# A helical minibinder against an Amycolatopsis anti-sigma factor antagonist

A phenylalanine in a surface loop was the only aromatic residue at the binding site on the target, an anti-sigma factor antagonist from Amycolatopsis. Beside it lay two helices bearing leucines and arginines. All structures and changes in binding described here were computed, and none was measured.

Target sequence: MSPTLPVPSRSAPLTARRTEYRPGLLVLTFAGEIDALTLPILKRELAASPPGTTVVDLSHVAFLGLAGARTLAAAAELAGQEGGRLVVVASSRTLARLFRITGLAEVVPMFASLSDALRELLASGAAAC

Starting binder sequence: SEKERAFIESQLRHDRAITGSIPLTNALEDLGLLTPEQSAEADRRIKEMVDAGYAAMDAFAAQ

Predicted starting complex, target first:
């Protein structure tokens, strides 16, 4: 609750964009901050992802809290259980270090850029999955 | 609820402590002010904060 309501975008609002590059390959791009206040938005968008490979692009995410990191790990595990896959694009050194320290890097494939992720997924036959 | 809001606020403070420490470590490394051992110790201390944050989440969820 924001009783003062000084600005409609109290936190940098978390927004999401979906791009289906082809059947079975979705890019889900977030922008803003992923924290305890925006966590419901992250969870909603991840839950709406279709079967197949989902690339979660965090290149425009300025902040990722622990609940967000745990949510991504759980989504990756669920995707694997359903025969799909979740991978992450994290271009900032800060996010990459956080992923290593939290252990997220050990359970979610990570790429430094969306270009790298797509190149790998299209070239390696991951798109054939 | 007021209990959920208090917990969220606590998590936000904790997350800011963690995310402030990482850019600082990065900056000190860029300036050549940390040995590899000091960088590893900084990461270990951040890991302790991460573990404490997850433990707090688990404790809250168990209520």
């Amino acid at each position: 609750m924001s009783p003062t309501l000084p600005v409609p975008s109290r936190s940098a609002p978390l927004t999401a964009r979906r791009t289906e590059y082809r059947p079975g390959l979705l890019v889900l791009t977030f922008a803003g901050e992923i924290d305890a206040l925006t966590l419901p938005i992250l969870k909603r968008e991840l839950a709406a992802s279709p079967p197949g490979t989902t690339v979660v692009d965090l290149s425009h995410v300025a902040f990722l809290g622990l609940a967000g990191a745990r949510t991504l790990a759980a989504a990756a595990e669920l995707a694997g259980q359903e025969g799909g896959r979740l991978v992450v694009v994290a271009s900032s050194r800060t996010l990459a270090r956080l992923f290593r320290i939290t252990g997220l890097a050990e359970v979610v494939p990570m790429f430094a850029s969306l270009s790298d992720a797509l190149r790998e997924l299209l070239a390696s036959g991951a798109a054939a999955c | 609820s007021e209990k959920e809001r208090a917990f969220i606020e606590s998590q936000l403070r904790h997350d800011r402590a963690i995310t402030g420490s990482i850019p600082l470590t990065n900056a000190l490394e860029d300036l050549g002010l940390l040995t590899p051992e000091q960088s590893a110790e900084a990461d270990r201390r951040i890991k302790e904060m991460v573990d404490a944050g997850y433990a707090a989440m688990d404790a809250f969820a168990a209520q």

The 63-residue binder met the target with two helices. The first ran from the target's A36 and F63 toward R93 and R97, while the second covered the target's I101, L66 and R70. Each mutant carried swaps in the binder and was compared with the template, the best design up to that point.

## The R93 helix and the L66 backbone

I22R/I46V was expected to reduce affinity severely. In the template, I22 lay against target T94, R97 and L98, and I46 against target I101. The mutant could not be placed reliably, so its contacts were unknown. An arginine beside a leucine and another arginine plausibly paid for both burial and repulsion, although the shorter valine may have contributed.

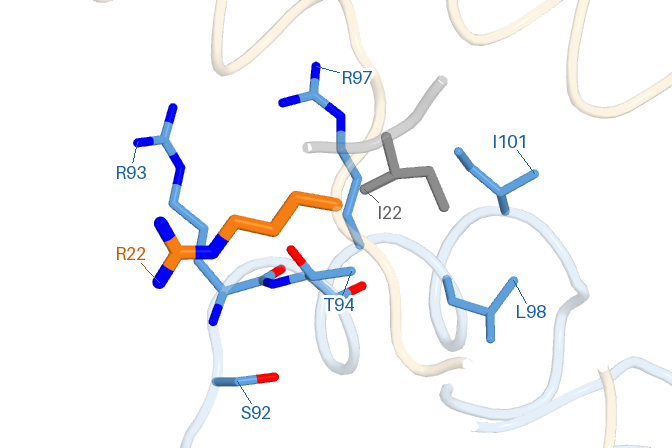
I22R laid onto the earlier design's pose near target T94, R97 and L98, with the old side chain gray, the new one orange and target residues blue. Dashes in these pictures mark polar contacts in a single prediction; the discussion ignores those that don't recur across predictions.

With D15N/Y54N, predicted affinity fell. Binder D15 and Y54 had each formed a hydrogen bond to the backbone of target L66. N15 preserved its bond, whereas N54 bonded to target R70 instead and gave up the ring's packing against L66 and R70. Either that lost packing or the missing charge at position 15 could explain the decline.

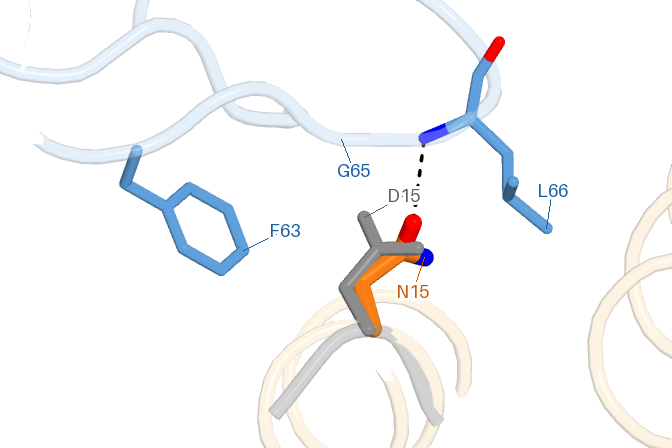
D15N with target F63, G65 and L66.

T25V/N26L was expected to enhance affinity and became the template. Binder N26 had hydrogen-bonded to target R93, T94 and R97, while L26 simply rested against R93. V25 only grazed R97, and binder E29 lost its salt bridge to R93. The contacts did not explain the gain, though both new side chains favor helices more than the old ones and shed water more cheaply.

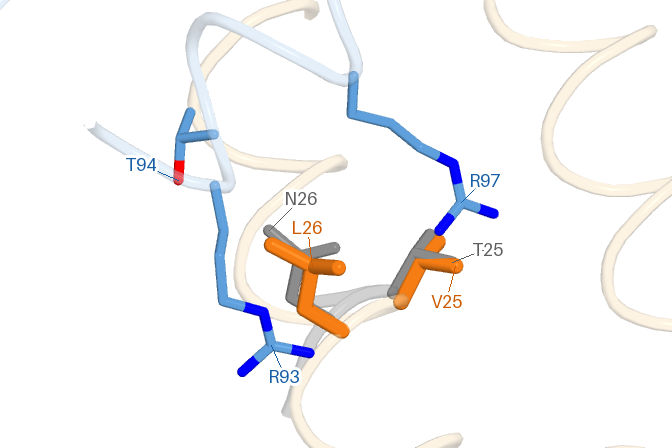
N26L and T25V with target R93, T94 and R97.

S39I/Y54I was predicted to be damaging. Binder position 39 remained at the fringe of target R97, but I54 scarcely reached target L66 and R70 and could not supply the tyrosine's hydrogen bond. Binder D43 also lost contact with target R100 and I101. A branched aliphatic side chain appeared to be a poor substitute for the long, flat ring.

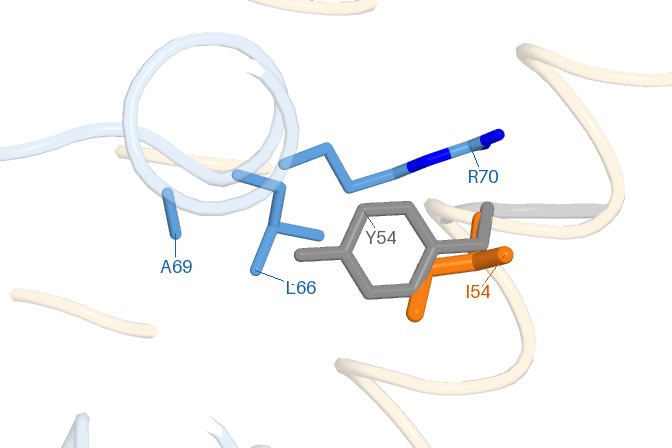
Y54I with target L66, A69 and R70.

D15S/I22M was much less likely to bind, by the model. S15 still bonded to the target L66 backbone but no longer lay against G65. M22 retained target T94 and L98 while losing R97, and binder P23 left T94. The first helix seemed to fit less closely at both places, and neither swap could be singled out.

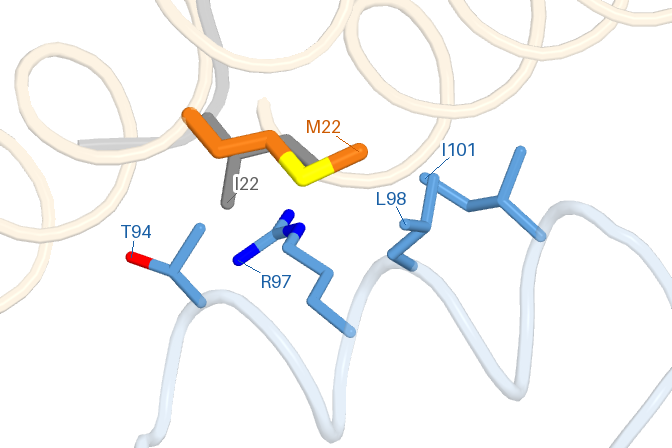
I22M with target T94, R97, L98 and I101.

## The surface around L66, R70 and T102

I46F/M57W was expected to be a weaker binder. F46 met target I101 as the isoleucine had, while W57 kept target A67 but exchanged L66 for A36. The larger rings may have suited these surfaces less well than the aliphatic chains they replaced.

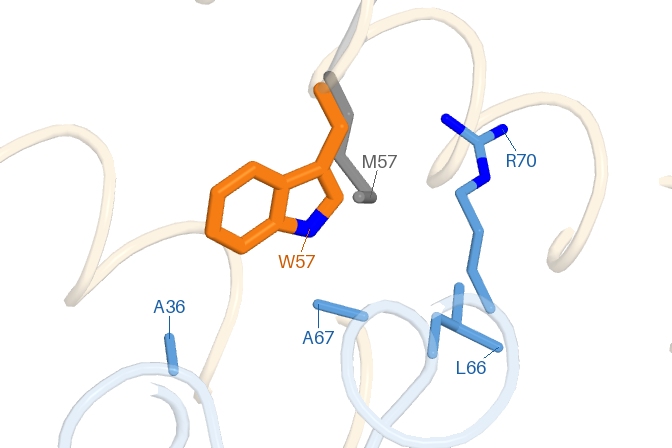
M57W with target A36, L66, A67 and R70.

I18M/V50A was predicted to be tolerated, without an advantage that would change the template. M18 maintained the contact with target L66, whereas A50 largely withdrew from L66 and T102. Binder D15 gained packing against L66. The valine's full bulk was apparently dispensable in this combination.

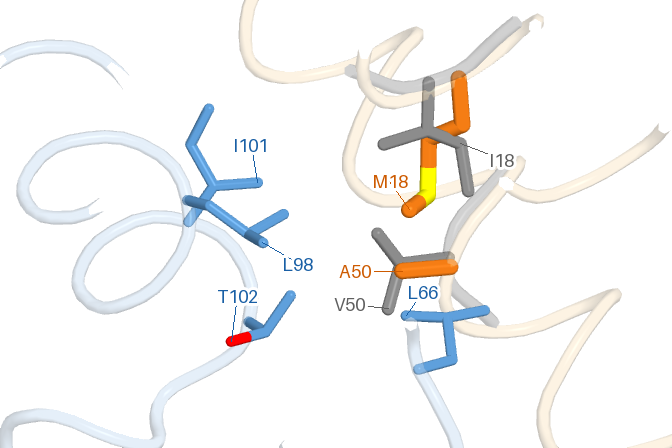
V50A and I18M with target L66, L98, I101 and T102.

Predicted affinity dropped steeply for D30Q/V50H. Q30 abandoned the salt bridge to target R93, and H50 took the valine's place against target L66 and T102. The mutant thus removed a charge pair and put a larger, polar ring beside a leucine, either of which could have been costly.

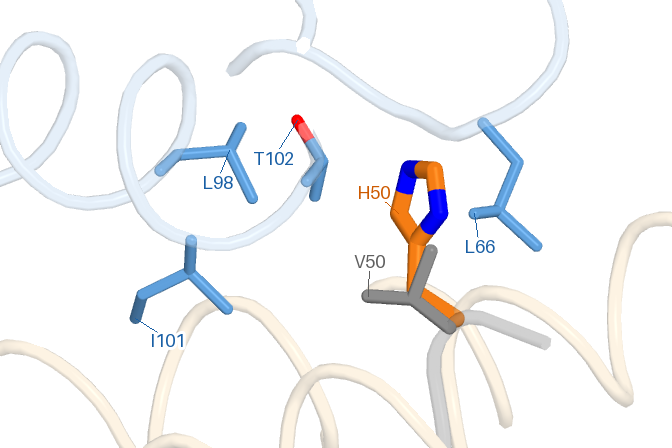
V50H with target L66, L98, I101 and T102.

K3A/Y54F left predicted affinity essentially unchanged. Binder position 3 had no lasting contact with the target in either form. F54 lost the hydrogen bond to the target L66 backbone but still lay against L66 and R70, suggesting that the ring mattered more than its hydroxyl.

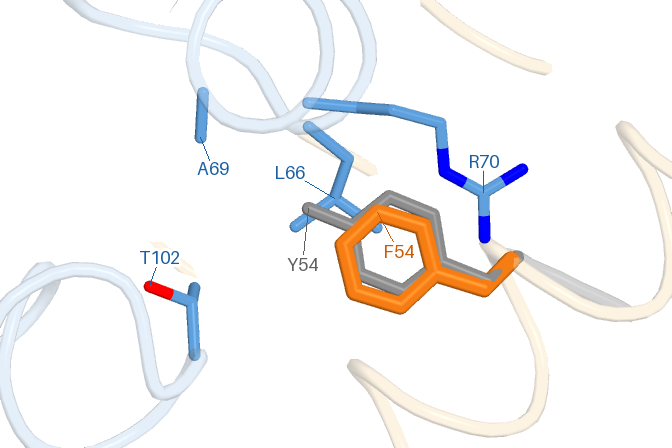
Y54F with target L66, A69, R70 and T102.

## The A36 and F63 loops and the neighboring helix

L12Y/T19A was about as likely to bind as the template, by the model. Y12 moved from target D35 and L37 to P6, and binder I8 also lost L37. A19 still touched target F63, as the threonine had. Neither original side chain seemed to be contributing much that was irreplaceable.

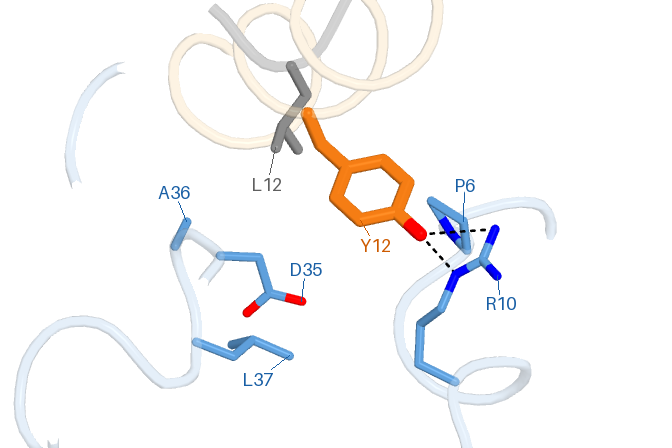
L12Y with target P6, R10, D35, A36 and L37.

L12E/T19W was predicted to be advantageous and was carried forward as the new template. Where T19 had met only target F63, W19 lay among A62, F63, L64, T94, L95 and L98 and hydrogen-bonded to the A62 backbone. E12 bonded to the backbone of target A36, though it brought a like charge close to D35. The indole, filling a largely nonpolar space between loop and helix while satisfying its NH, was the likelier source of the gain, but it was not tested alone.

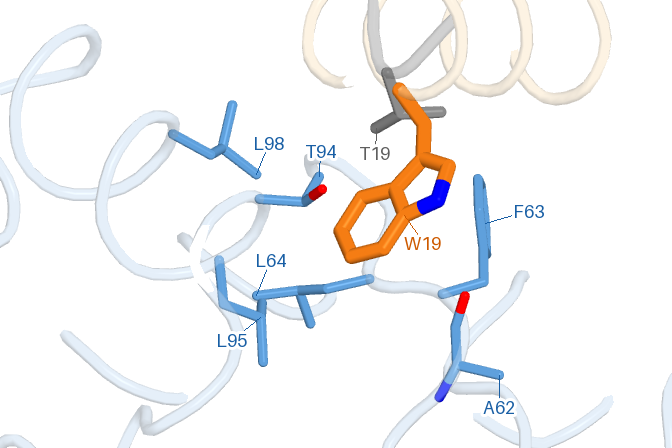
T19W with target A62, F63, L64, T94, L95 and L98.

Y54W/M57E was expected to be neutral for affinity, and the template stayed. W54 retained the hydrogen bond to the target L66 backbone, covered L66 and R70, and also reached T102. E57 traded the methionine's packing against target A67 and R70 for a salt bridge to R70. These chemically reasonable contacts brought no net benefit.

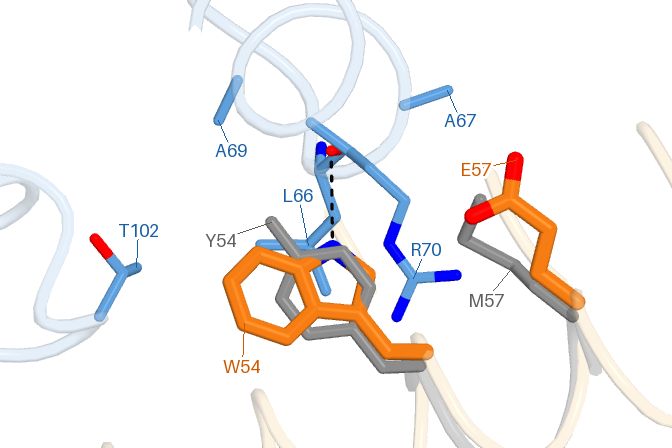
Y54W and M57E with target L66, A67, A69, R70 and T102.

E12Q/D15L was expected to be a far weaker binder. Q12 lost the hydrogen bond to the target A36 backbone, and L15 lost the one to L66. Binder I18 and V50 also parted from target L66. Because L66 began a helix, where backbone NH groups often lack partners, D15 had probably served as a cap that leucine could not replace.

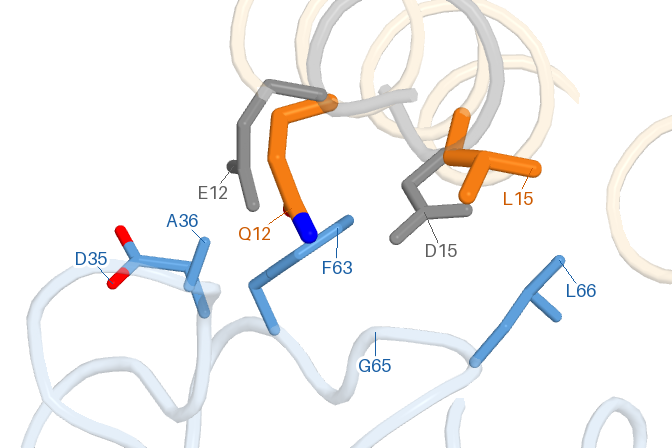
D15L and E12Q with target D35, A36, F63, G65 and L66.

## The flanks of the interface

V50F/M57A was predicted to lower affinity. F50 occupied the valine's site against target L66 and T102, A57 lost touch with the target, and binder Y54 no longer bonded to the L66 backbone. The phenyl ring may have crowded the nearby tyrosine, although the loss of the methionine was a competing explanation.

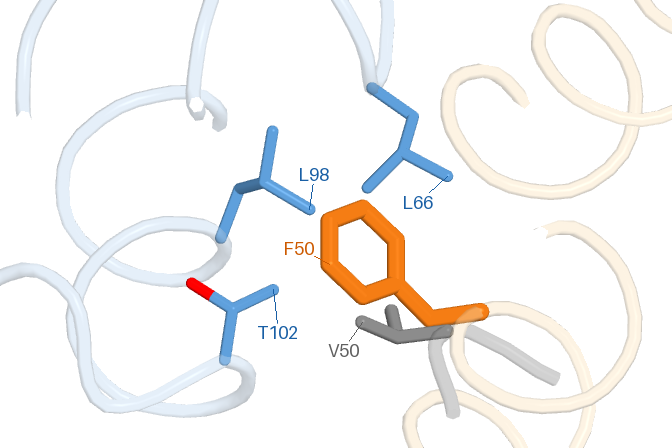
V50F with target L66, L98 and T102.

R16V/E29M was predicted to be highly damaging. In this template, binder R16 formed salt bridges with target E33 and D35 and lay against F63, while binder E29 paired with target R97. No trustworthy arrangement emerged for the mutant. Removing complementary charges at two separate points on the first helix probably left it poorly anchored.

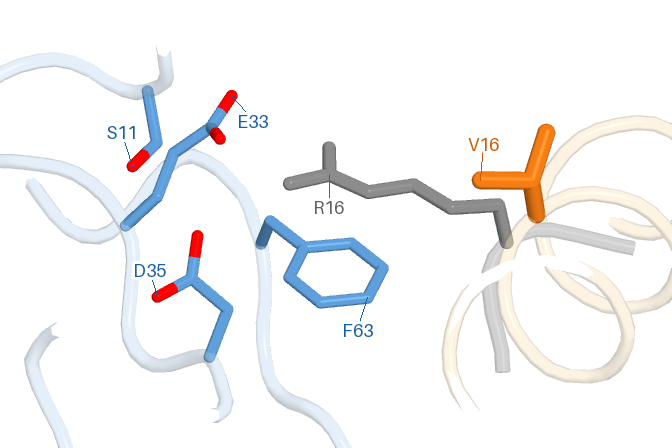
R16V laid onto the earlier design's pose near target E33, D35 and F63.

For D15F/M57L, predicted affinity fell sharply. F15 touched target F63, G65 and L66, just as the aspartate had, but offered no hydrogen bond to the L66 backbone. L57 shifted from target A67 and R70 to L66, and binder I18 and P23 lost their contacts with L66 and T94, respectively. Nonpolar bulk again seemed unable to stand in for the carboxylate.

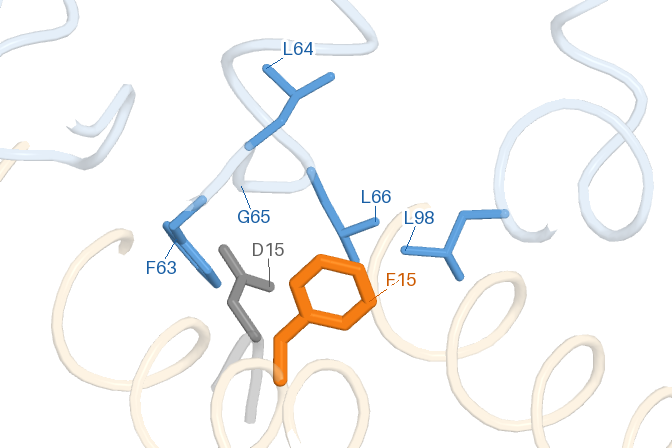
D15F with target F63, L64, G65, L66 and L98.

L26Q/M57S was predicted to be tolerated, with no appreciable change. Q26 lay against target R93 and additionally R97, while S57 made no persistent contact. The methionine therefore looked dispensable, which pointed toward F50 as the likelier liability in V50F/M57A.

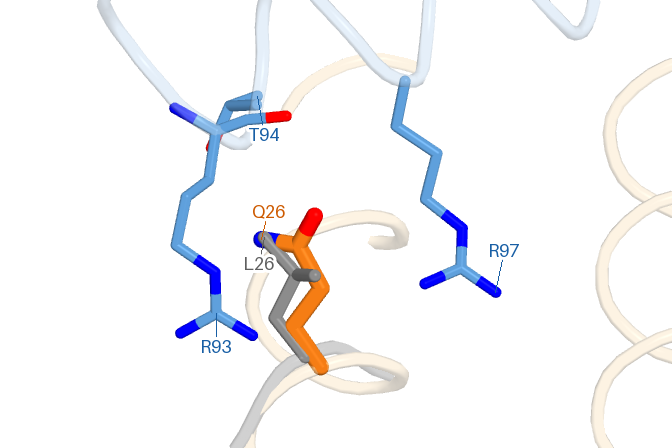
L26Q with target R93, T94 and R97.

A52E/Y54F was expected to bind much as the template did. Binder position 52 stayed clear of the target. F54 once more kept the packing against target L66 and R70 without the hydrogen bond, and binder M57 gained contact with L66. This strengthened the inference that the hydroxyl was optional.

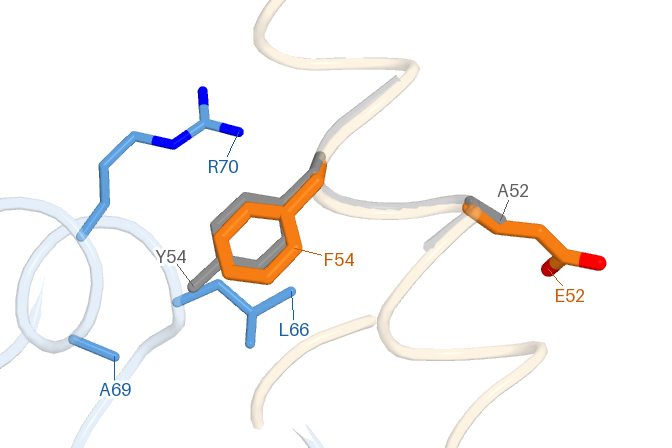
Y54F and A52E with target L66, A69 and R70.

L26D/Y54E was less likely to bind, by the model. D26 gained salt bridges to target R93 and R97, but E54 made only glancing contact with target L66 and R70. The new charge pairs evidently did not offset the costs, which probably included the lost ring and perhaps aspartate's poor helix propensity.

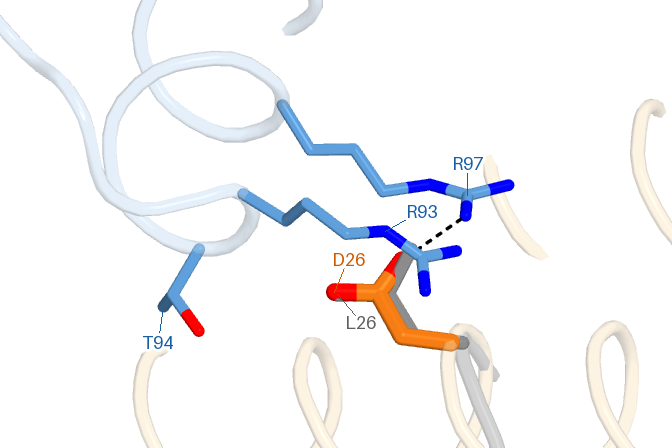
L26D with target R93, T94 and R97.

## The interface as a whole

The best design overall combined L12E/T19W/T25V/N26L. It had a confidently modelled interface and was expected to be a stronger binder than the starting design.

Final binder sequence: SEKERAFIESQERHDRAIWGSIPLVLALEDLGLLTPEQSAEADRRIKEMVDAGYAAMDAFAAQ

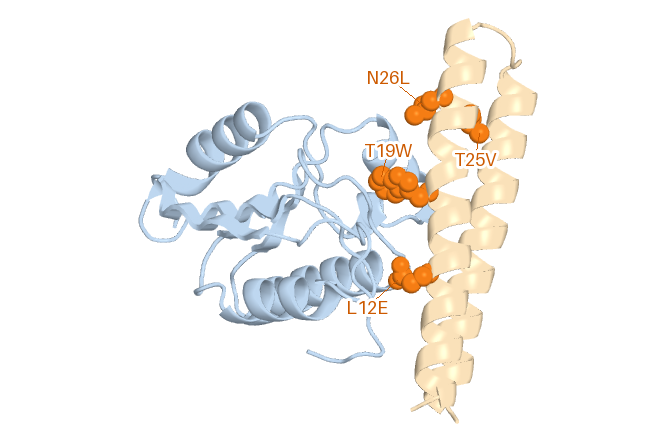
The final complex, with the target pale blue, the binder pale orange and side chains that differ from the start as orange spheres.

Because the swaps came in pairs, preferences at single positions remained inferences. At the center, the predictions favored tryptophan at binder position 19, between the target's F63 loop and L95 and L98, with isoleucine beside it at 22. They favored aspartate at 15 against the target L66 backbone, since every mutant that replaced it fared worse. At 54 they favored an aromatic ring over target L66 and R70, whether tyrosine, phenylalanine or tryptophan.

Around this core, the predictions favored retaining binder R16 opposite target E33 and D35, and binder E29 and D30 opposite target R97 and R93. Glutamate at 12, valine at 25 and leucine or glutamine at 26 were compatible with the best results, while 57 accepted glutamate or serine. Position 50 appeared to need a small side chain such as valine or alanine. The predictions argued against rings at 50, nonpolar residues at 15, arginine at 22, nonaromatic residues at 54, and stripping the charges that complemented the target's rim.